Researcher: The target is acylphosphatase from Pandoraea: MTAWQIIVRGQVQGVGYRAACVVQAQRLGLRGWVRNRRDGSVQALVLGNETQLQAMREWMQVGPCGAHVDACEIAVLDENLVDDADSASFHIRVTE

The starting antibody Fv, with its heavy chain (HC) and light chain (LC) each numbered sequentially: VH: QVQLQESGPGLVAPSQSLSITCTVSGFDLSFYLVNWVRQPPGKGLEWLGMIASFENARYNSALKSRLSISKDNSKSQVFLKMNSLHTDDTARYYCARSYFGALAYWGQGTTLTVSS VL: DIVLTQSPASLSASVGETVTITCRASGNINNEVAWYQQKQGKSPQLLVYYASNLADGVPSRFSGSGSGTQYSLKINSLQPDDFGSYYCQHNLGGPATFGGGTKLEIK

Structure prediction before any mutation:
């Protein structure tokens, strides 16, 4: 199992992006979370195998209708740094 | 193995409509993006559009009014439709699956000729 | 929409030479650039993604570089099989755009 941080920038808030991420992550069998950032970006932490993670990144570069993604940045994380509560499902976290 | 194969009508008259099918194998279409690209004879590559795992599509802005991309996940097929054909739409049409946004897997393409 | 200007449009070189092809974007594309090779009569093949990562099976004599609006593909020690056309692409989120292409011919 691997953990990725994925950050998307552009017209990505206020377009249903986070709700769509939850649906897509659940279809892929991913765990983690997604949140808005105060700088206007959307941040996700996703936990899965490399095939699932690549599929999630592929979707996130497009997003839902109404989204316009200008950047999609990935950082590989140590899965041991992921909290158990954050790895139990895929959910929305509060804006920070 | 990831494979994509295009099939289409070959020859179509001007003002008619095009329908090309991309049949895929080796991956679950419900989870991956598929792109359409064309290449007129002797010219460069032109991106036409893509369809995502939620069946939402994006299109080349210059062609958007004439294009429609859809899919059937259960048949592993993606469909490109283009209305109001011109002779300038004569090209080889490709479908491709992305990998980190880049087009890593291509079909062999199918040639469309638009001629009276 | 982002416009990619690829140069040169054509290039003649000998086996063993090193060549560089450039791709300039009309705005910052944040390394969201890919490079493709297309041999005559064949489908394009991915060489480089995200500006500098080699695709699987691509020889290390190929390399991509750049940032911001300026990107390059370099081919060291040209082999006979390297002649063909090369394309850059901005490939984030749609609309995607291709450069105009570079035809690399044997001298």

Modeller: All structures and binding effects here come from computation, not measurement.

Researcher: What does LC p.Leu92Asn do in CDR-L3?

Modeller: The variant is predicted to bind more weakly. LC Leu92 lies against target Gln61 and the strand residues Val69, Asp70 and Ala71. Asparagine is similar in size but polar, so it probably covers this partly hydrophobic patch poorly. No reliable pose emerges to show new contacts.

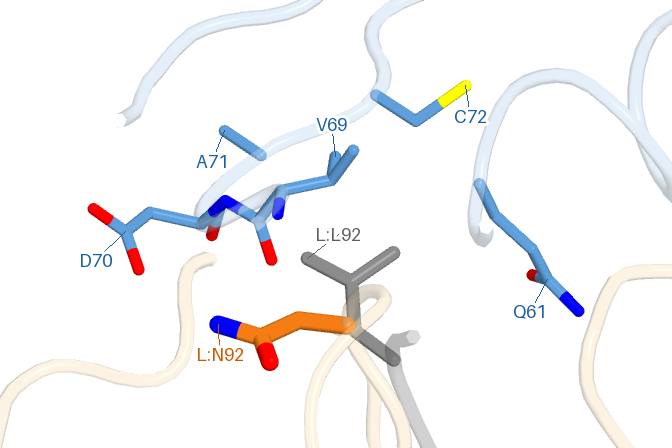
LC p.Leu92Asn overlaid on the template's pose near target Gln61 and Val69 to Cys72, with the old side chain gray, the new one orange and the target blue. Dashes in these pictures mark polar contacts in a single prediction; the discussion ignores those that don't recur across predictions.

Researcher: And HC p.Arg58Ile/p.Tyr99Leu with LC p.Asn91Thr?

Modeller: The modelled interface deteriorates. HC Arg58 hydrogen-bonds to the backbone of target Val62, which isoleucine's side chain cannot do. HC Tyr99 rests on target Gln54, and LC Asn91 only grazes target Gln61. The variant's placement is uncertain, and no single change can be blamed.

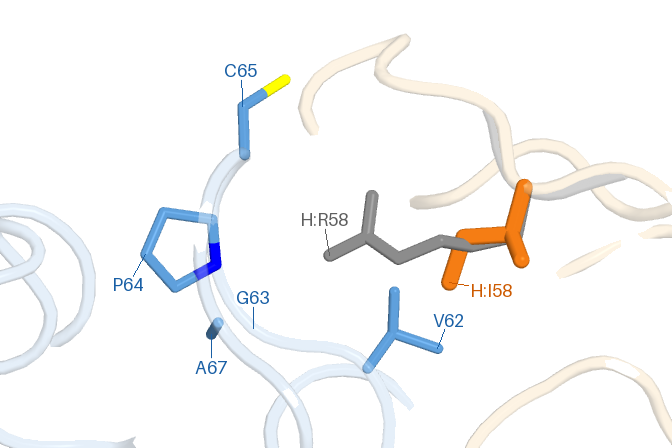
HC p.Arg58Ile overlaid on the template's pose, beside target Val62, Gly63, Pro64 and Cys65.

Researcher: How about HC p.Phe31Gln/p.Tyr32Lys/p.Phe100Leu?

Modeller: Expect a weaker binder, with no dependable pose. HC Phe31 covers target Leu28, HC Tyr32 brushes target Thr51, and HC Phe100 in CDR-H3 nestles among target Trp4, Gln54, Arg57 and Ile74. Removing these rings together plausibly costs too much packing surface.

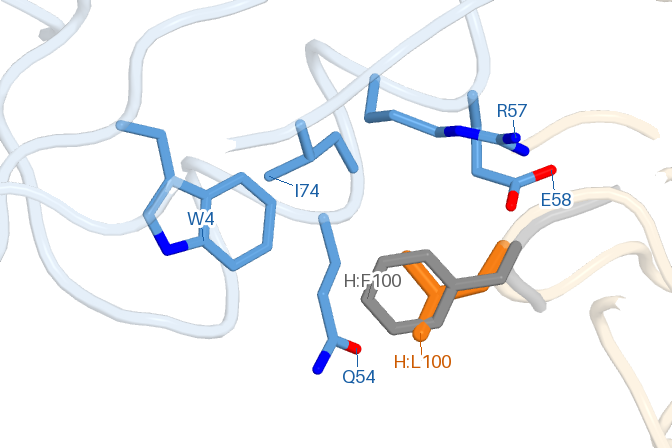
HC p.Phe100Leu overlaid on the template's pose, among target Trp4, Gln54, Arg57, Glu58 and Ile74.

Researcher: What happens with HC p.Leu33Ser/p.Phe54Leu?

Modeller: Binding is predicted to weaken. HC Leu33 in CDR-H1 contacts target Glu58 and Val62, while HC Phe54 in CDR-H2 leans on target Gln24 and Arg27. Both side chains shrink, and serine may leave Val62 poorly covered, but the pose is too uncertain to tell.

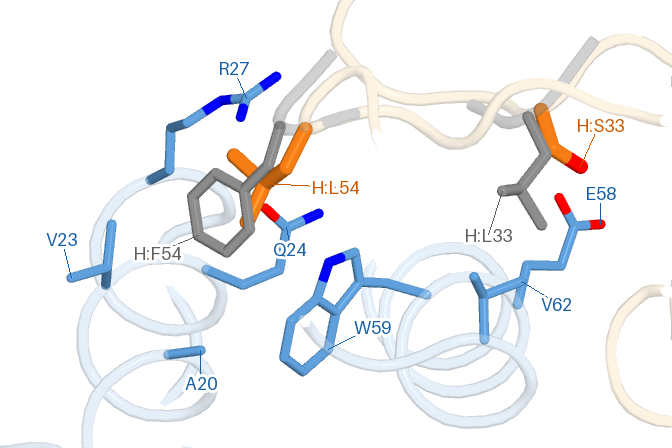
HC p.Leu33Ser/p.Phe54Leu with target Gln24, Arg27, Glu58, Trp59 and Val62.

Researcher: And LC p.Asn30Leu in CDR-L1?

Modeller: It is expected to be a weaker binder. LC Asn30 sits against target Ala71, next to Asp70. Leucine might seem a good partner for alanine, yet it yields no convincing pose. Perhaps this spot needs an amide's ability to hydrogen-bond.

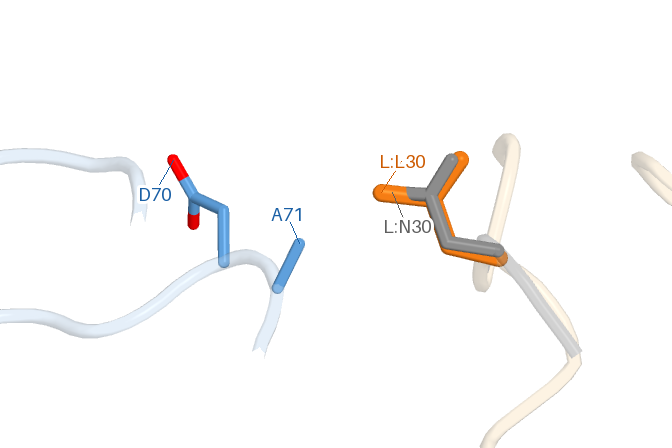
LC p.Asn30Leu beside target Asp70 and Ala71.

Researcher: What if LC p.Asn30Leu comes with HC p.Ser30Tyr/p.Tyr32Glu?

Modeller: Again the modelled interface deteriorates, leaving the pose unresolved. HC Ser30 and HC Tyr32 only skim target Arg27 and Thr51, respectively. The LC change is unfavorable alone, so we learn only that the added ring and negative charge do not rescue it.

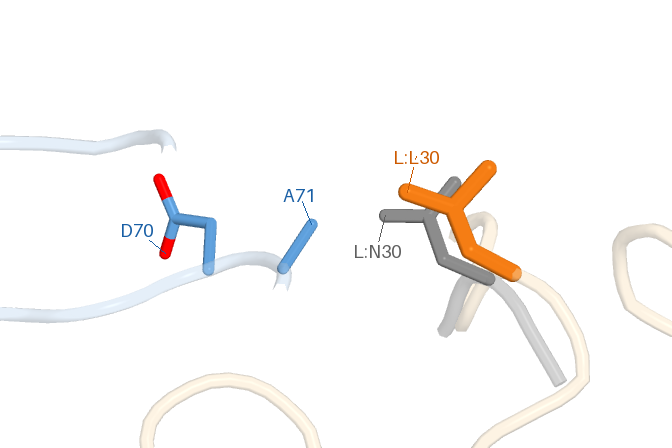
LC p.Asn30Leu overlaid on the template's pose, next to target Asp70 and Ala71.

Researcher: What about HC p.Arg58Ser alone?

Modeller: This is predicted to bind more weakly, and it cannot be placed with confidence. Arginine reaches from CDR-H2 to pack against target Val62 and hydrogen-bond to its backbone. Serine is probably too short. Together with the isoleucine variant, this suggests a need for both reach and a hydrogen-bond donor.

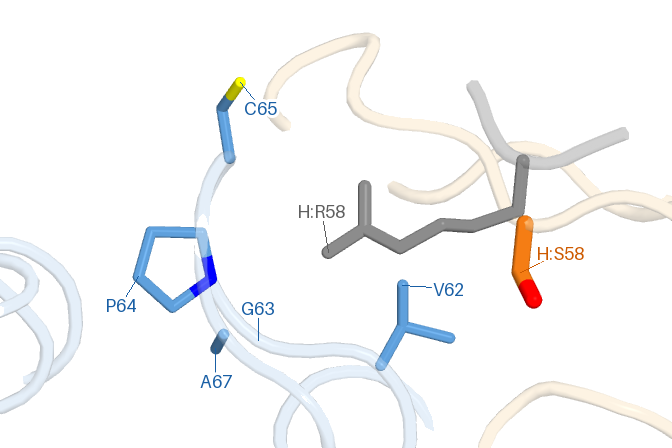
HC p.Arg58Ser near target Val62, Gly63, Pro64 and Cys65.

Researcher: How does HC p.Ala52His fare?

Modeller: It is predicted to bind more tightly and becomes the template. The alanine in CDR-H2 hardly reaches target Val62, whereas histidine packs against target Trp59, probably filling spare room with its ring. Elsewhere, LC Gly93 gains a backbone-to-backbone hydrogen bond with target Gln61, while HC Asn56 loses its bond to the backbone of target Gly63.

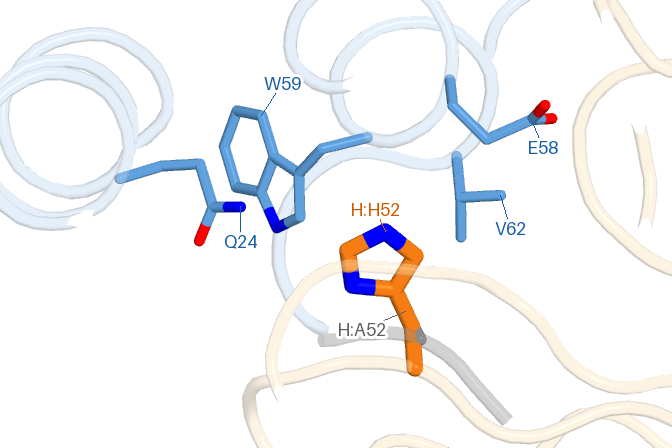
HC p.Ala52His among target Gln24, Glu58, Trp59 and Val62.

Researcher: On that template, what does HC p.Leu33Phe/p.Tyr99Leu do?

Modeller: The modelled interface deteriorates sharply. In the template, HC Leu33 contacts target Glu58, and HC Tyr99 only lightly touches target Gln54 and Glu58. Those modest contacts do not explain so large a drop, and there is no trustworthy new pose. HC p.Tyr99Leu appeared in an earlier unfavorable variant, but never alone.

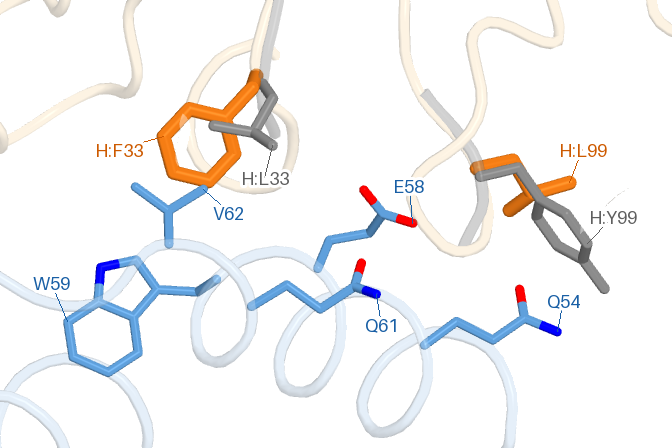
HC p.Leu33Phe/p.Tyr99Leu with target Gln54, Glu58, Trp59, Gln61 and Val62.

Researcher: And HC p.Ser53Arg/p.Phe100Leu/p.Gly101Phe?

Modeller: A much weaker binder is expected, with no settled pose. HC Ser53 hydrogen-bonds to target Gln24. The backbone of HC Phe100 bonds to target Arg57 and Glu58, and that of HC Gly101 to target Glu58 and Gln61. Bulky replacements for serine and glycine may crowd these close contacts, while leucine offers less surface to target Ile74.

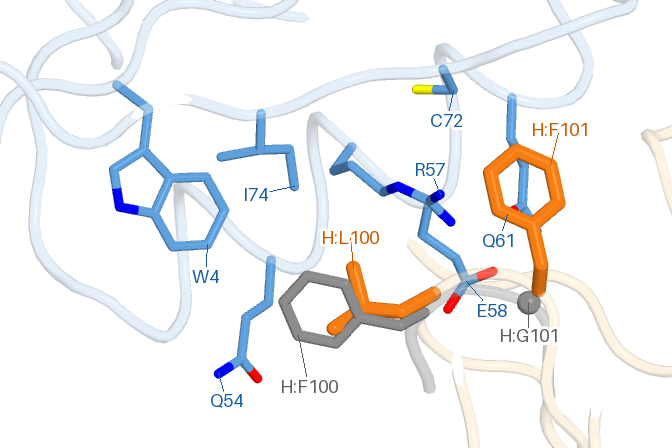
HC p.Phe100Leu/p.Gly101Phe overlaid on the template's pose, near target Arg57, Glu58, Gln61 and Ile74.

Researcher: What comes of HC p.Leu33Phe/p.Phe54Pro/p.Phe100Tyr?

Modeller: This variant is predicted to bind far more tightly, and it is the new template. HC Phe33 now packs against target Trp59 and Val62. HC Tyr100 keeps the packing on target Gln54, Arg57 and Ile74 and adds a hydrogen bond to Gln54, though its backbone bond to Arg57 goes. HC Pro54 gives up phenylalanine's contacts with target Val23 and Arg27.

Elsewhere, the HC Ser30 backbone bonds to target Arg27, HC Tyr32 meets target Glu58, and HC Asn56 regains its bond to target Gly63. Better seating against the helices seems likely, but the credit cannot be divided. HC Phe33 was also in a much poorer variant, so its company evidently matters.

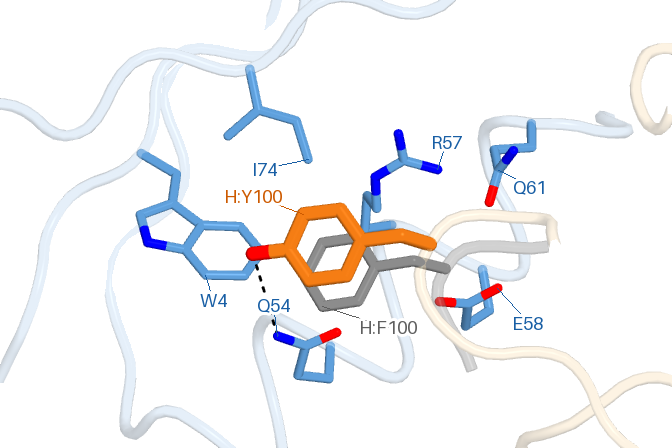
HC p.Phe100Tyr among target Trp4, Gln54, Arg57, Glu58 and Ile74.

Researcher: What is the effect of HC p.Ser30Asp/p.Ser98Arg?

Modeller: Predicted binding is weaker. HC Asp30 replaces a backbone hydrogen bond to target Arg27 with a salt bridge. HC Arg98 turns serine's hydrogen bond to target Glu58 into a salt bridge and also bonds to target Gln61. However, HC Tyr100 loses contact with target Ile74, and LC Glu32 with target Ala71. The charge pairs may not repay the cost of shedding water and disturbing nearby packing.

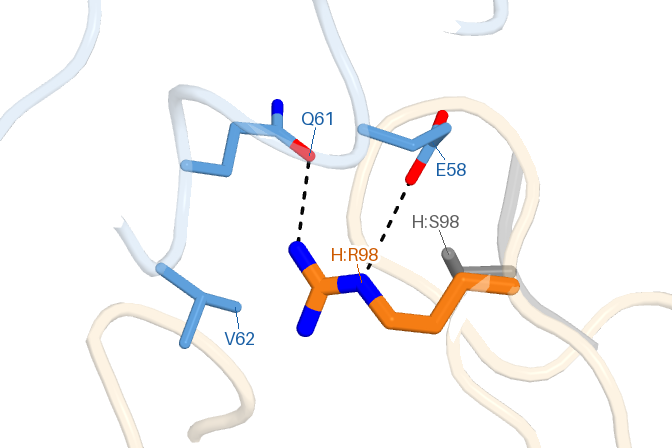
HC p.Ser98Arg beside target Glu58, Gln61 and Val62.

Researcher: How about HC p.Glu55Asp/p.Gly101Ser?

Modeller: The modelled interface improves, so both changes enter the template. HC Ser101 retains glycine's backbone bonds to target Glu58 and Gln61 and adds packing against Gln61, although LC Glu32 slips off target Ala71. HC Asp55, like the glutamate, just grazes target Cys65. A small side chain fitting where phenylalanine may have crowded is a plausible explanation, but neither change is isolated.

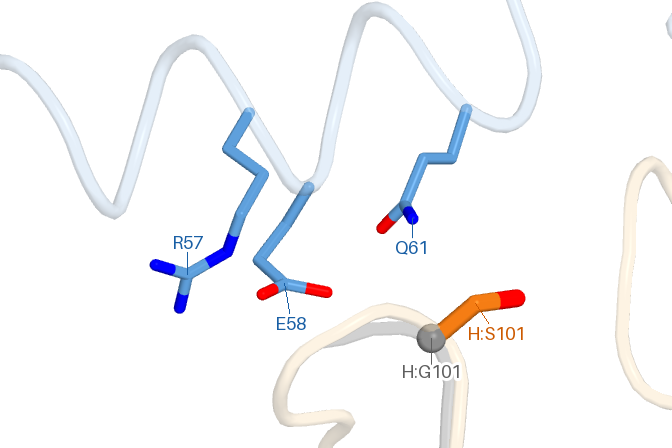
HC p.Gly101Ser next to target Arg57, Glu58 and Gln61.

Researcher: And HC p.Asn56Val/p.Ser98His with LC p.Gly93Ser?

Modeller: That is expected to be a far weaker binder, and its pose is unreliable. HC Asn56 bonds to the backbone of target Gly63 and rests on Pro64, HC Ser98 bonds to target Glu58, and LC Gly93 pairs backbones with target Gln61. Valine lacks asparagine's amide, and the other replacements add bulk where space may be short.

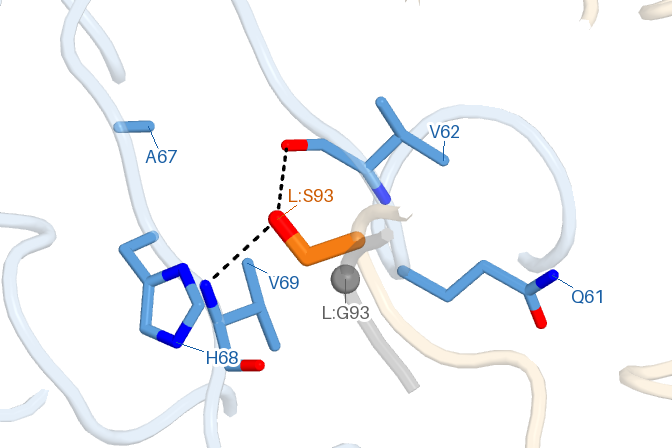
LC p.Gly93Ser near target Gln61, Val62, Ala67, His68 and Val69.

Researcher: What about HC p.Asp55Glu with LC p.Tyr50His/p.Gly93Ile?

Modeller: It is predicted to bind much more weakly, with no clear pose. HC Asp55 and LC Tyr50 have only glancing contacts, with target Cys65 and Cys72 respectively, and glutamate was tolerated in earlier templates. Suspicion falls on LC Gly93, where a side chain could obstruct the backbone's approach to target Gln61, though it is never changed alone.

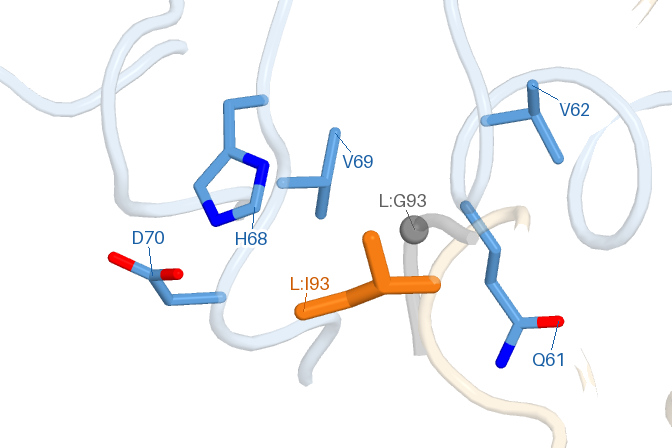
LC p.Gly93Ile near target Gln61, Val62, His68, Val69 and Asp70.

Researcher: Which design comes out best overall?

Modeller: The one carrying HC p.Leu33Phe/p.Ala52His/p.Phe54Pro/p.Glu55Asp/p.Phe100Tyr/p.Gly101Ser, with LC unchanged. It has a confidently modelled interface and is predicted to bind far more tightly than the start.

Its sequence is: VH: QVQLQESGPGLVAPSQSLSITCTVSGFDLSFYFVNWVRQPPGKGLEWLGMIHSPDNARYNSALKSRLSISKDNSKSQVFLKMNSLHTDDTARYYCARSYYSALAYWGQGTTLTVSS VL: DIVLTQSPASLSASVGETVTITCRASGNINNEVAWYQQKQGKSPQLLVYYASNLADGVPSRFSGSGSGTQYSLKINSLQPDDFGSYYCQHNLGGPATFGGGTKLEIK

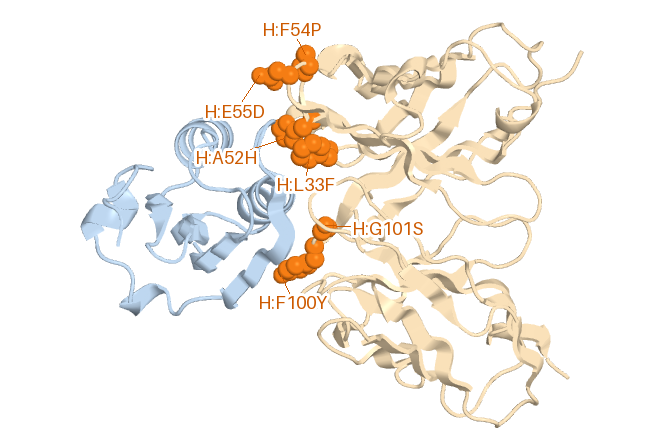
The whole final complex, with the target pale blue, the binder pale orange and side chains that differ from the start as orange spheres.

Researcher: So what does this target want from a binder?

Modeller: The predictions favor rings against its helices: HC His52 and HC Phe33 on target Trp59, the latter also on Val62, HC Phe31 on target Leu28, and HC Tyr100 on target Arg57 and Ile74. Near target Glu58 and Gln61 they favor small residues that allow close hydrogen bonds, namely HC Ser98, HC Ser101 and LC Gly93.

The target backbone from Val62 to Pro64 suits donors such as HC Arg58 and HC Asn56. Along the target strand from Val69 to Cys72, the preference is for hydrophobic LC Leu92 alongside polar LC Asn30, which in the final model bonds to the backbone of target Asp70.

Single changes argue against shortening HC Arg58, making LC Leu92 polar or making LC Asn30 hydrophobic. Combined changes warn, less surely, against leucine at HC 99 or 100, bulk at HC 98, HC 101 or LC 93, and salt bridges gained at the expense of packing.